The target, methyl-viologen-reducing hydrogenase subunit delta from Candidatus Methanomassiliicoccus intestinalis: MNDCRILIICCEKMKETVESADLPDSAVLALPCLGRIDEAVILRAFRKGADAVIIAGCVEGNCKYNSGNYQARRCVNEVRDILTEIGISGERLEILNLAPNQAVDLVNLFENMKEVVMRLGHPDILGAER

The starting design, an 83-residue minibinder: NLLRKAFRLFRRLARRMKKRGGKKALKKLKKILKIILDVFADDAEESDFADAFKELQELVNDDDEDEEFKEFIRKLMKVLAKA

The two are predicted to dock like this:
Amino acid sequence: MNDCRILIICCEKMKETVESADLPDSAVLALPCLGRIDEAVILRAFRKGADAVIIAGCVEGNCKYNSGNYQARRCVNEVRDILTEIGISGERLEILNLAPNQAVDLVNLFENMKEVVMRLGHPDILGAER
Amino acid sequence: NLLRKAFRLFRRLARRMKKRGGKKALKKLKKILKIILDVFADDAEESDFADAFKELQELVNDDDEDEEFKEFIRKLMKVLAKA
Repeated sequence: MNDCRILIICCEKMKETVESADLPDSAVLALPCLGRIDEAVILRAFRKGADAVIIAGCVEGNCKYNSGNYQARRCVNEVRDILTEIGISGERLEILNLAPNQAVDLVNLFENMKEVVMRLGHPDILGAER
Repeated sequence: NLLRKAFRLFRRLARRMKKRGGKKALKKLKKILKIILDVFADDAEESDFADAFKELQELVNDDDEDEEFKEFIRKLMKVLAKA
């Protein structure tokens, strides 16, 4: 497969770290806070053609507003369940918490995700007419 | 909150359909999921809501579907009506 589309969703504070990883053929969506992420954001990414989605949150991110990373992990678990129910592997969705100096962990996860997509192929797109 | 409630109903429906349904259940689940996503889109219009409710009502009115499935669809329609 030579057309692998991986979307990285991150909080605004992690945007520069994610972009500095220079991940080829990836797209980045920055949200003001990962606590504002919902299941539809992730599911729409798959519907629009993403082969996989990575949620990148900061361990030092929005701790004062306290629940963003926990909400994102709960959201990811819910989406994995939904994907599985419709025959789409939950391996296509991962969440990672990064310190600003840990871009290498994102690179490693991204490379692992490319292997997942190469093994699984393009997902069946949710209801899109083509 | 409403979106989360809709997805909870969807997951319950999906688990039930997989226990009893065949391969056609998967296509129906994908259709219902698409309806949920369309209703909660930022740019959803009244015609999108009307189309969604028409499709869901057709499922409720389908004599070939069992009553537990129809009850889940009715609950979903109530959640979407508040959106």

The site on the target was a nonpolar patch (Ala40, Leu43, Ile82, Ile86, Leu126) with an acidic edge (Glu78, Asp81, Glu85) and a basic edge (Arg44, Arg47). Binder helix 1 ran along the acidic side and helix 2 along the basic side. All structures and outcomes were computed rather than measured, with each effect resting on a model's assessment of the predicted interface. Every round modified the current lead, the best design up to that point.

Round 1 made Ala14Lys in helix 1, where the alanine rested against target Glu85. Engineered into the starting design, the substitution loosened predicted binding. The lysine still touched Glu85 but formed no salt bridge, and binder Arg15 lost its own bridge to that residue. Binder Phe10 and Arg11 also came away from target Ile82, suggesting that the longer side chain crowded its neighbours.

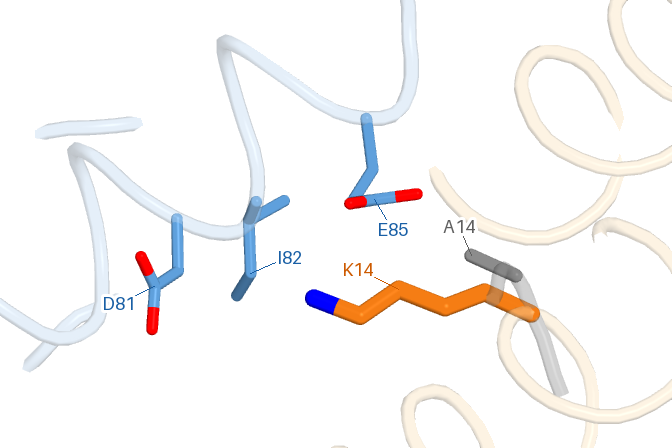
Ala14Lys, with the old side chain in gray, the new one in orange, and target Asp81, Ile82 and Glu85 in blue. Throughout, dashed lines are the polar contacts of just the one model drawn; the text counts only contacts that most of the models share.

Round 2 tried Asp38Asn, replacing a helix 2 residue salt-bridged to target Arg47. The swap left an about equally good binder in the prediction. Asn38 hydrogen-bonded to Arg47, which may have been an adequate substitute, although the backbone hydrogen bonds linking binder Leu37 and Phe40 to target Arg44 disappeared. Asp38 stayed.

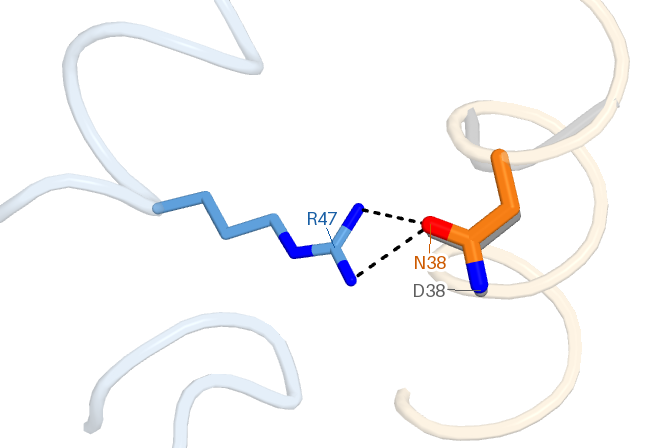
Asp38Asn beside target Arg47.

Round 3 combined Phe7Ala+Ala41Asp. Phe7 in helix 1 lay against target Glu39, Ala40, Leu43 and Ile82, while loop residue Ala41 grazed target Arg44. The pair impaired modelled binding. Ala7 only brushed target Glu78 and Ile82, Asp41 hardly engaged Arg44, and binder Leu37 lost its backbone hydrogen bond. Removing the ring from the nonpolar patch was the likelier cause, though it was not tested alone.

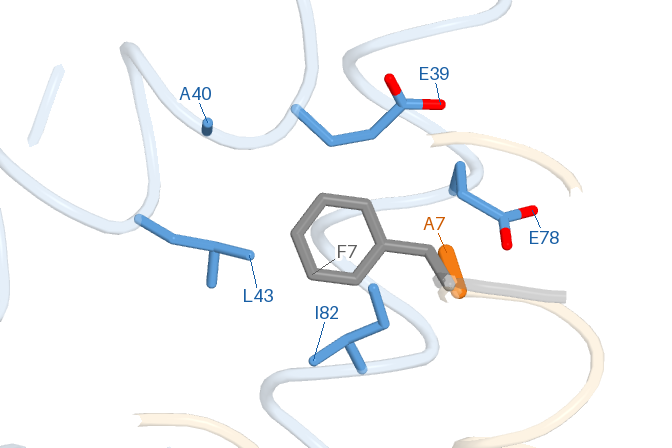
Phe7Ala with target Glu39, Ala40, Leu43, Glu78 and Ile82.

Round 4 introduced Arg15Glu+Ala41Met, changing a helix 1 salt-bridge partner of target Glu85 and the loop alanine near target Arg44. The model expected binding to fall. Glu15 made no lasting contact, Met41 only skimmed Arg44, and binder Leu3 and Phe10 lost touch with target Asp38 and Ile82, respectively. An acid near the acidic edge plausibly contributed.

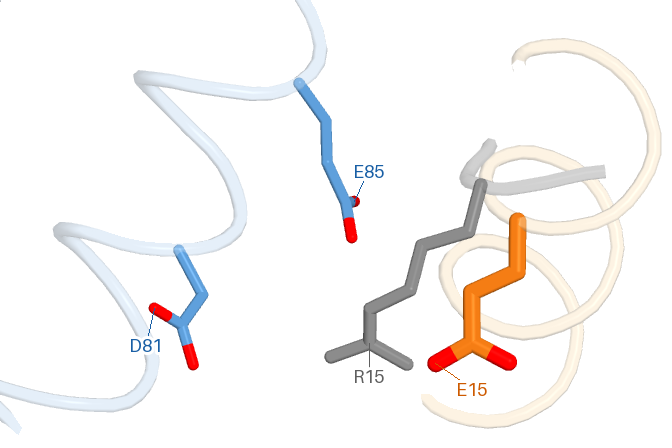
Arg15Glu with target Asp81 and Glu85.

Round 5 tested Arg11Tyr in helix 1. The arginine formed salt bridges with target Glu78 and Asp81 and leaned on Ile82. Built into the current lead, the tyrosine weakened computed binding. It lay against target Asp81 and Glu85, and binder Arg15 lost its bridge to Glu85. The new packing apparently did not repay what was given up.

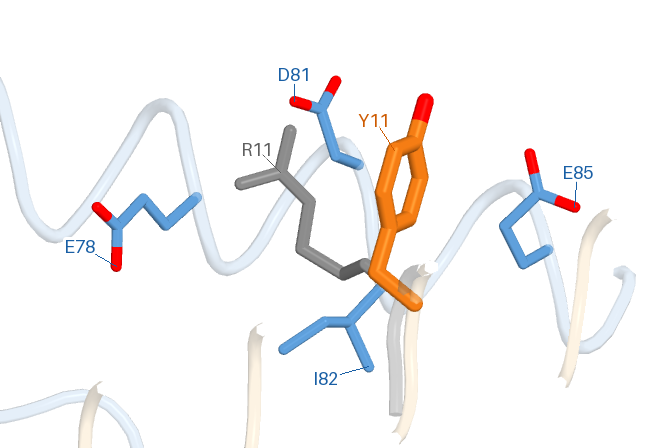
Arg11Tyr among target Glu78, Asp81, Ile82 and Glu85.

Round 6 made Lys30Thr+Lys34Asn in helix 2. Lys30 touched target Ile86 and paired with Asp124, while Lys34 lay against the likewise positive target Arg47. Swapping in both gave a stronger predicted binder, which became the current lead. Both new residues contacted target Leu126, and Asn34 hydrogen-bonded to Arg47. Binder Leu33 gained target Leu43 and binder Leu37 gained Arg47, though binder Arg15 lost its salt bridge. Turning a repulsion into a hydrogen bond probably helped, but neither substitution was isolated.

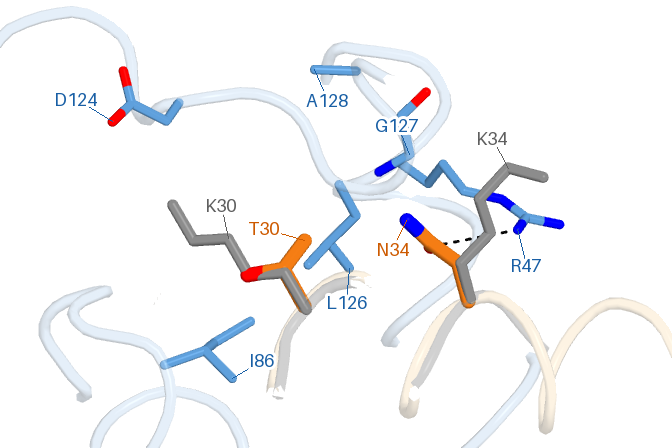
Lys30Thr+Lys34Asn with target residues including Arg47, Ile86, Asp124 and Leu126.

Round 7 brought Arg4Gln+Lys18Arg to the ends of helix 1. In the current lead, Arg4 was salt-bridged to target Glu39 and Lys18 to target Glu85. The pair did not appreciably move modelled binding and was not kept. Gln4 merely brushed target Glu39 and Arg74, and Arg18 touched Glu85 without bridging, so these outlying charge pairs seemed to matter little.

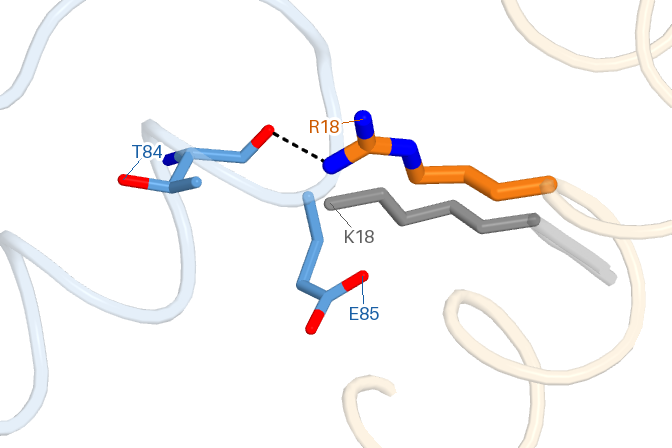
Lys18Arg beside target Thr84 and Glu85.

Round 8 tried Phe10Leu+Lys28Arg. Phe10 in helix 1 covered target Ile82 and Ile86, whereas Lys28 in helix 2 had no regular partner on the target. Binding was expected to drop. Leu10 scarcely reached Ile82, and Arg28 remained off the interface. Lost nonpolar coverage was the likely reason, despite new contacts from binder Thr30 and Leu37 to target Ile125 and Arg44, respectively.

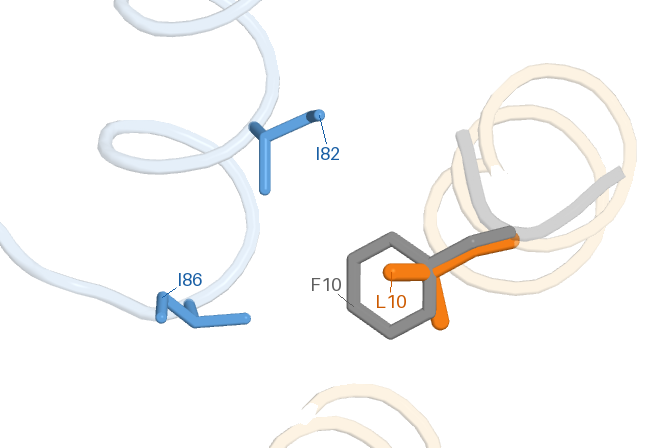
Phe10Leu with target Ile82 and Ile86.

Round 9 combined Lys31Arg+Asp38Gln in helix 2, where Lys31 made no stable target contact and Asp38 bridged to target Arg47. Placed in the current lead, they loosened predicted binding. Arg31 found no partner, Gln38 only grazed Arg47, and binder Asn34 lost its hydrogen bond there. The poorer hold on Arg47 probably outweighed the return of the bridge from binder Arg15 to target Glu85.

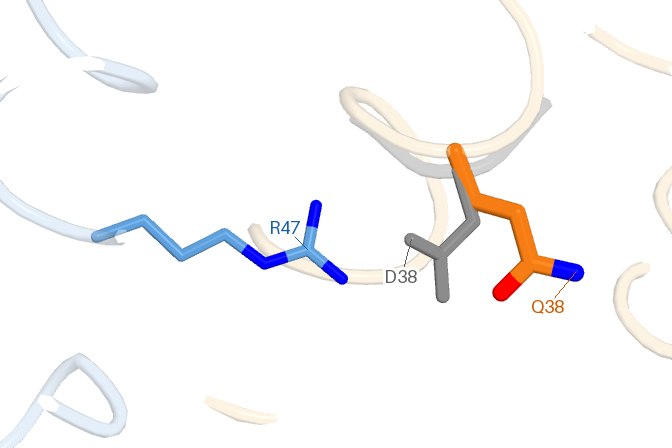
Asp38Gln beside target Arg47.

Round 10 introduced Thr30Lys+Asp38Lys, replacing the threonine on target Leu126 and the aspartate paired with target Arg47. The exchange left a weaker binder in the model. Lys30 returned to target Ile86 without its former salt bridge, and Lys38 put a positive charge near Arg47. Binder Leu33, Asn34 and Leu37 all lost some packing. Repulsion was a reasonable explanation, though the reversion at position 30 may have shared the blame.

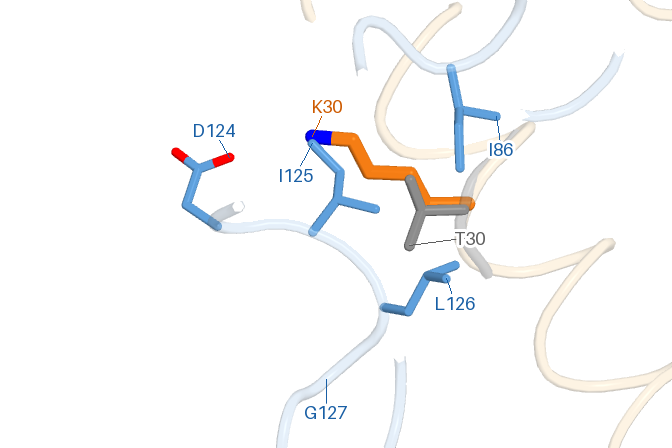
Thr30Lys with target residues including Ile86, Asp124 and Leu126.

Round 11 tested Asp38Glu+Ala41Val, at the salt bridge to target Arg47 and the faint loop contact with target Arg44. Together they impaired computed binding. Val41 settled against target Ala40 and Arg44 and added a backbone hydrogen bond, but Glu38 hardly met Arg47, and binder Phe10 and Leu33 lost part of their nonpolar contact. Keeping the negative charge was not enough here, perhaps because the longer acid fitted poorly or the valine shifted the binder.

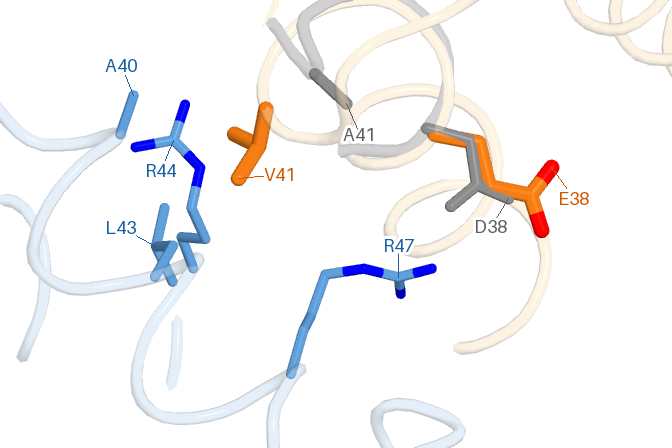
Asp38Glu+Ala41Val with target Ala40, Leu43, Arg44 and Arg47, the old binder superimposed on the new pose.

Round 12 made Phe10Asn+Leu37His. Phe10 sat on target Ile82 and Ile86. Leu37 in helix 2 contacted target Ala40, Leu43 and Arg47, with a backbone hydrogen bond to Arg44. The model expected binding to fall sharply. It could not place this variant reliably, so no new contacts could be read. Putting polar groups on both helices where they met the nonpolar patch presumably undermined the interface.

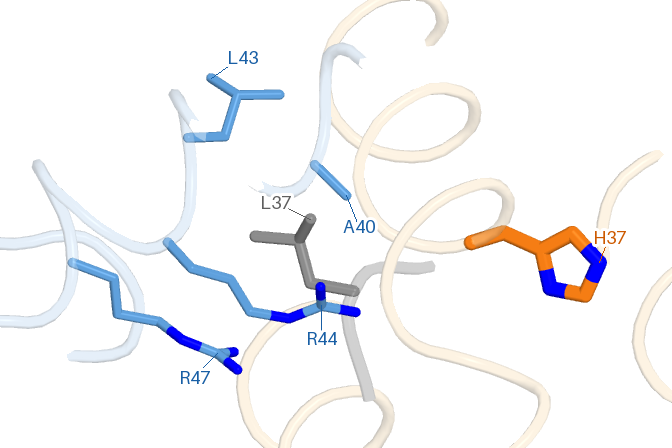
Leu37His with target Ala40, Leu43, Arg44 and Arg47, the variant superimposed on the earlier design's pose.

Round 13 tried Leu33Ile, at a helix 2 position touching target Leu43, Ile82, Ile86 and Leu126. Engineered into the current lead, it tightened predicted binding and was carried forward. Ile33 kept all those partners except Leu43, and binder Leu37 gained packing against target Arg44. However, binder Phe10 lost Ile86 and binder Asn34 lost Leu126, so the contacts did not clearly explain the gain.

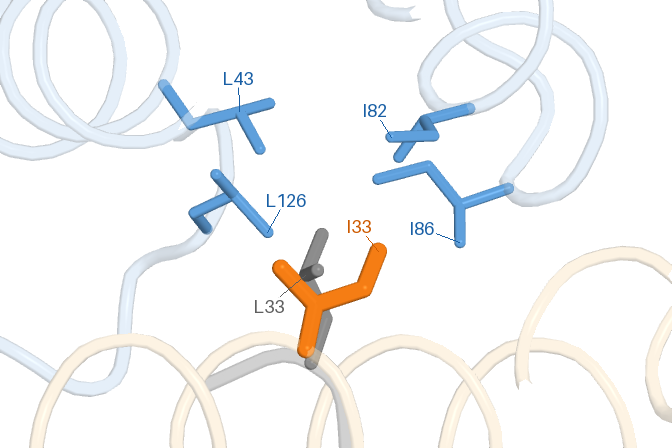
Leu33Ile among target Leu43, Ile82, Ile86 and Leu126.

Round 14 tested Ile33Ser, replacing the isoleucine set against target Ile82, Ile86 and Leu126. Swapping in serine produced a far weaker predicted binder. Ser33 only skimmed Ile86 and Leu126, while target Arg47 lost its hydrogen bond with binder Asn34 and its packing with binder Leu37. A small polar side chain probably left the nonpolar patch underfilled, which new contacts nearby could not offset.

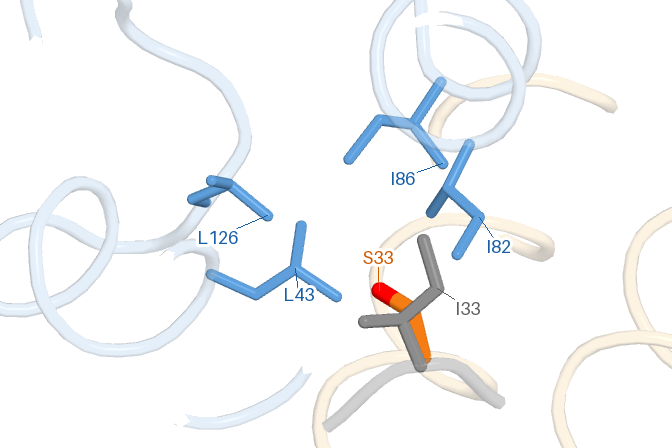
Ile33Ser among target Leu43, Ile82, Ile86 and Leu126.

Round 15 made Leu29Met in helix 2, where the leucine lightly brushed target Glu85 and Ile86. The substitution left modelled binding about where it was and was not adopted. Met29 rested against Glu85 with no other contacts gained or lost, as might be expected of a tolerant position on the rim.

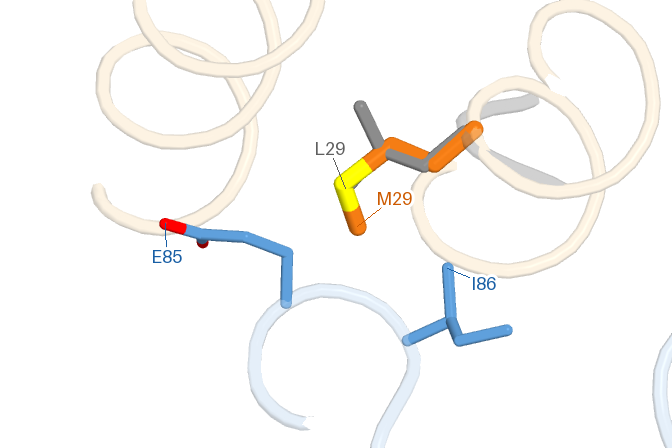
Leu29Met beside target Glu85 and Ile86.

Round 16 combined Arg11Phe+Leu26Ile. Arg11 lay along target Glu78, Asp81 and Ile82, bridging to both acids, and Leu26 in helix 2 touched target Ile86. The model expected binding to rise, and the pair joined the current lead. Phe11 gave up the salt bridges but kept the packing and extended it to target Glu85, while Ile26 stayed on Ile86. Unlike the earlier tyrosine, phenylalanine retained Ile82, which might explain the difference. The background had changed, however, and Ile26 could also have contributed.

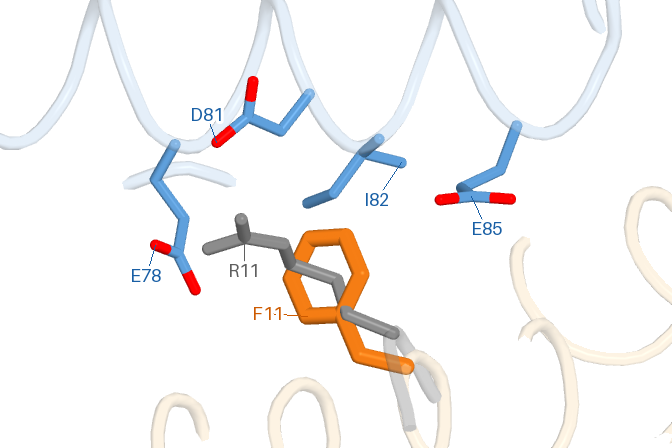
Arg11Phe among target Glu78, Asp81, Ile82 and Glu85.

Round 17 introduced Lys18Tyr, replacing a helix 1 lysine salt-bridged to target Glu85. Built into the current lead, it roughly preserved predicted binding. Tyr18 had no persistent target contact, again suggesting that this bridge was dispensable. Lys18 was retained.

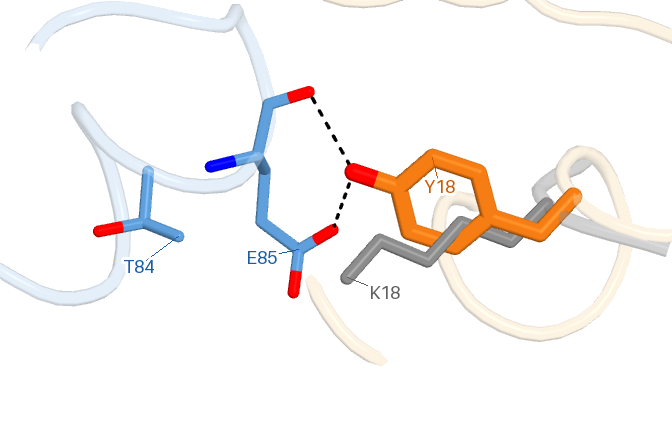
Lys18Tyr beside target Thr84 and Glu85.

The best design carried Arg11Phe+Leu26Ile+Lys30Thr+Leu33Ile+Lys34Asn. Its interface was modelled with confidence, and its predicted binding was far better than that of the starting design.

Its sequence: NLLRKAFRLFFRLARRMKKRGGKKAIKKLTKIINIILDVFADDAEESDFADAFKELQELVNDDDEDEEFKEFIRKLMKVLAKA

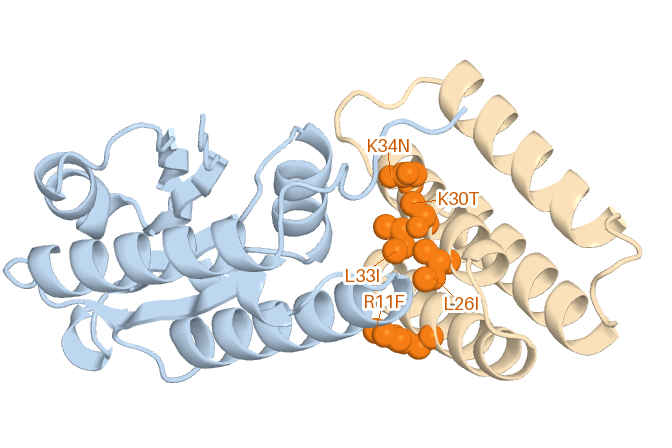
The whole final complex, with the target in pale blue, the binder in pale orange and side chains that differ from the start as orange spheres.

Overall, the predictions favored large nonpolar side chains at binder positions 7, 10, 33 and 37, covering target Ala40, Leu43, Ile82, Ile86 and Leu126. The evidence was cleanest at 33, where isoleucine beat leucine and serine was far worse. Support for Phe7, Phe10 and Leu37 came from paired substitutions, as did that for Phe11 with Ile26. At the basic edge, the predictions favored a short acid or amide at binder position 38, able to bond with target Arg47, and neutral Asn34 together with Thr30. Binder positions 4, 18 and 29 tolerated the changes tried.

The predictions argued against shrinking the binder's nonpolar core or making it polar, placing lysine near target Arg47, and lengthening binder residue 38. Along the acidic edge, they disfavored lysine in place of the small Ala14, tyrosine at 11 and, in a paired change, glutamate at 15. Close nonpolar packing appeared to matter more than keeping every salt bridge on the rim.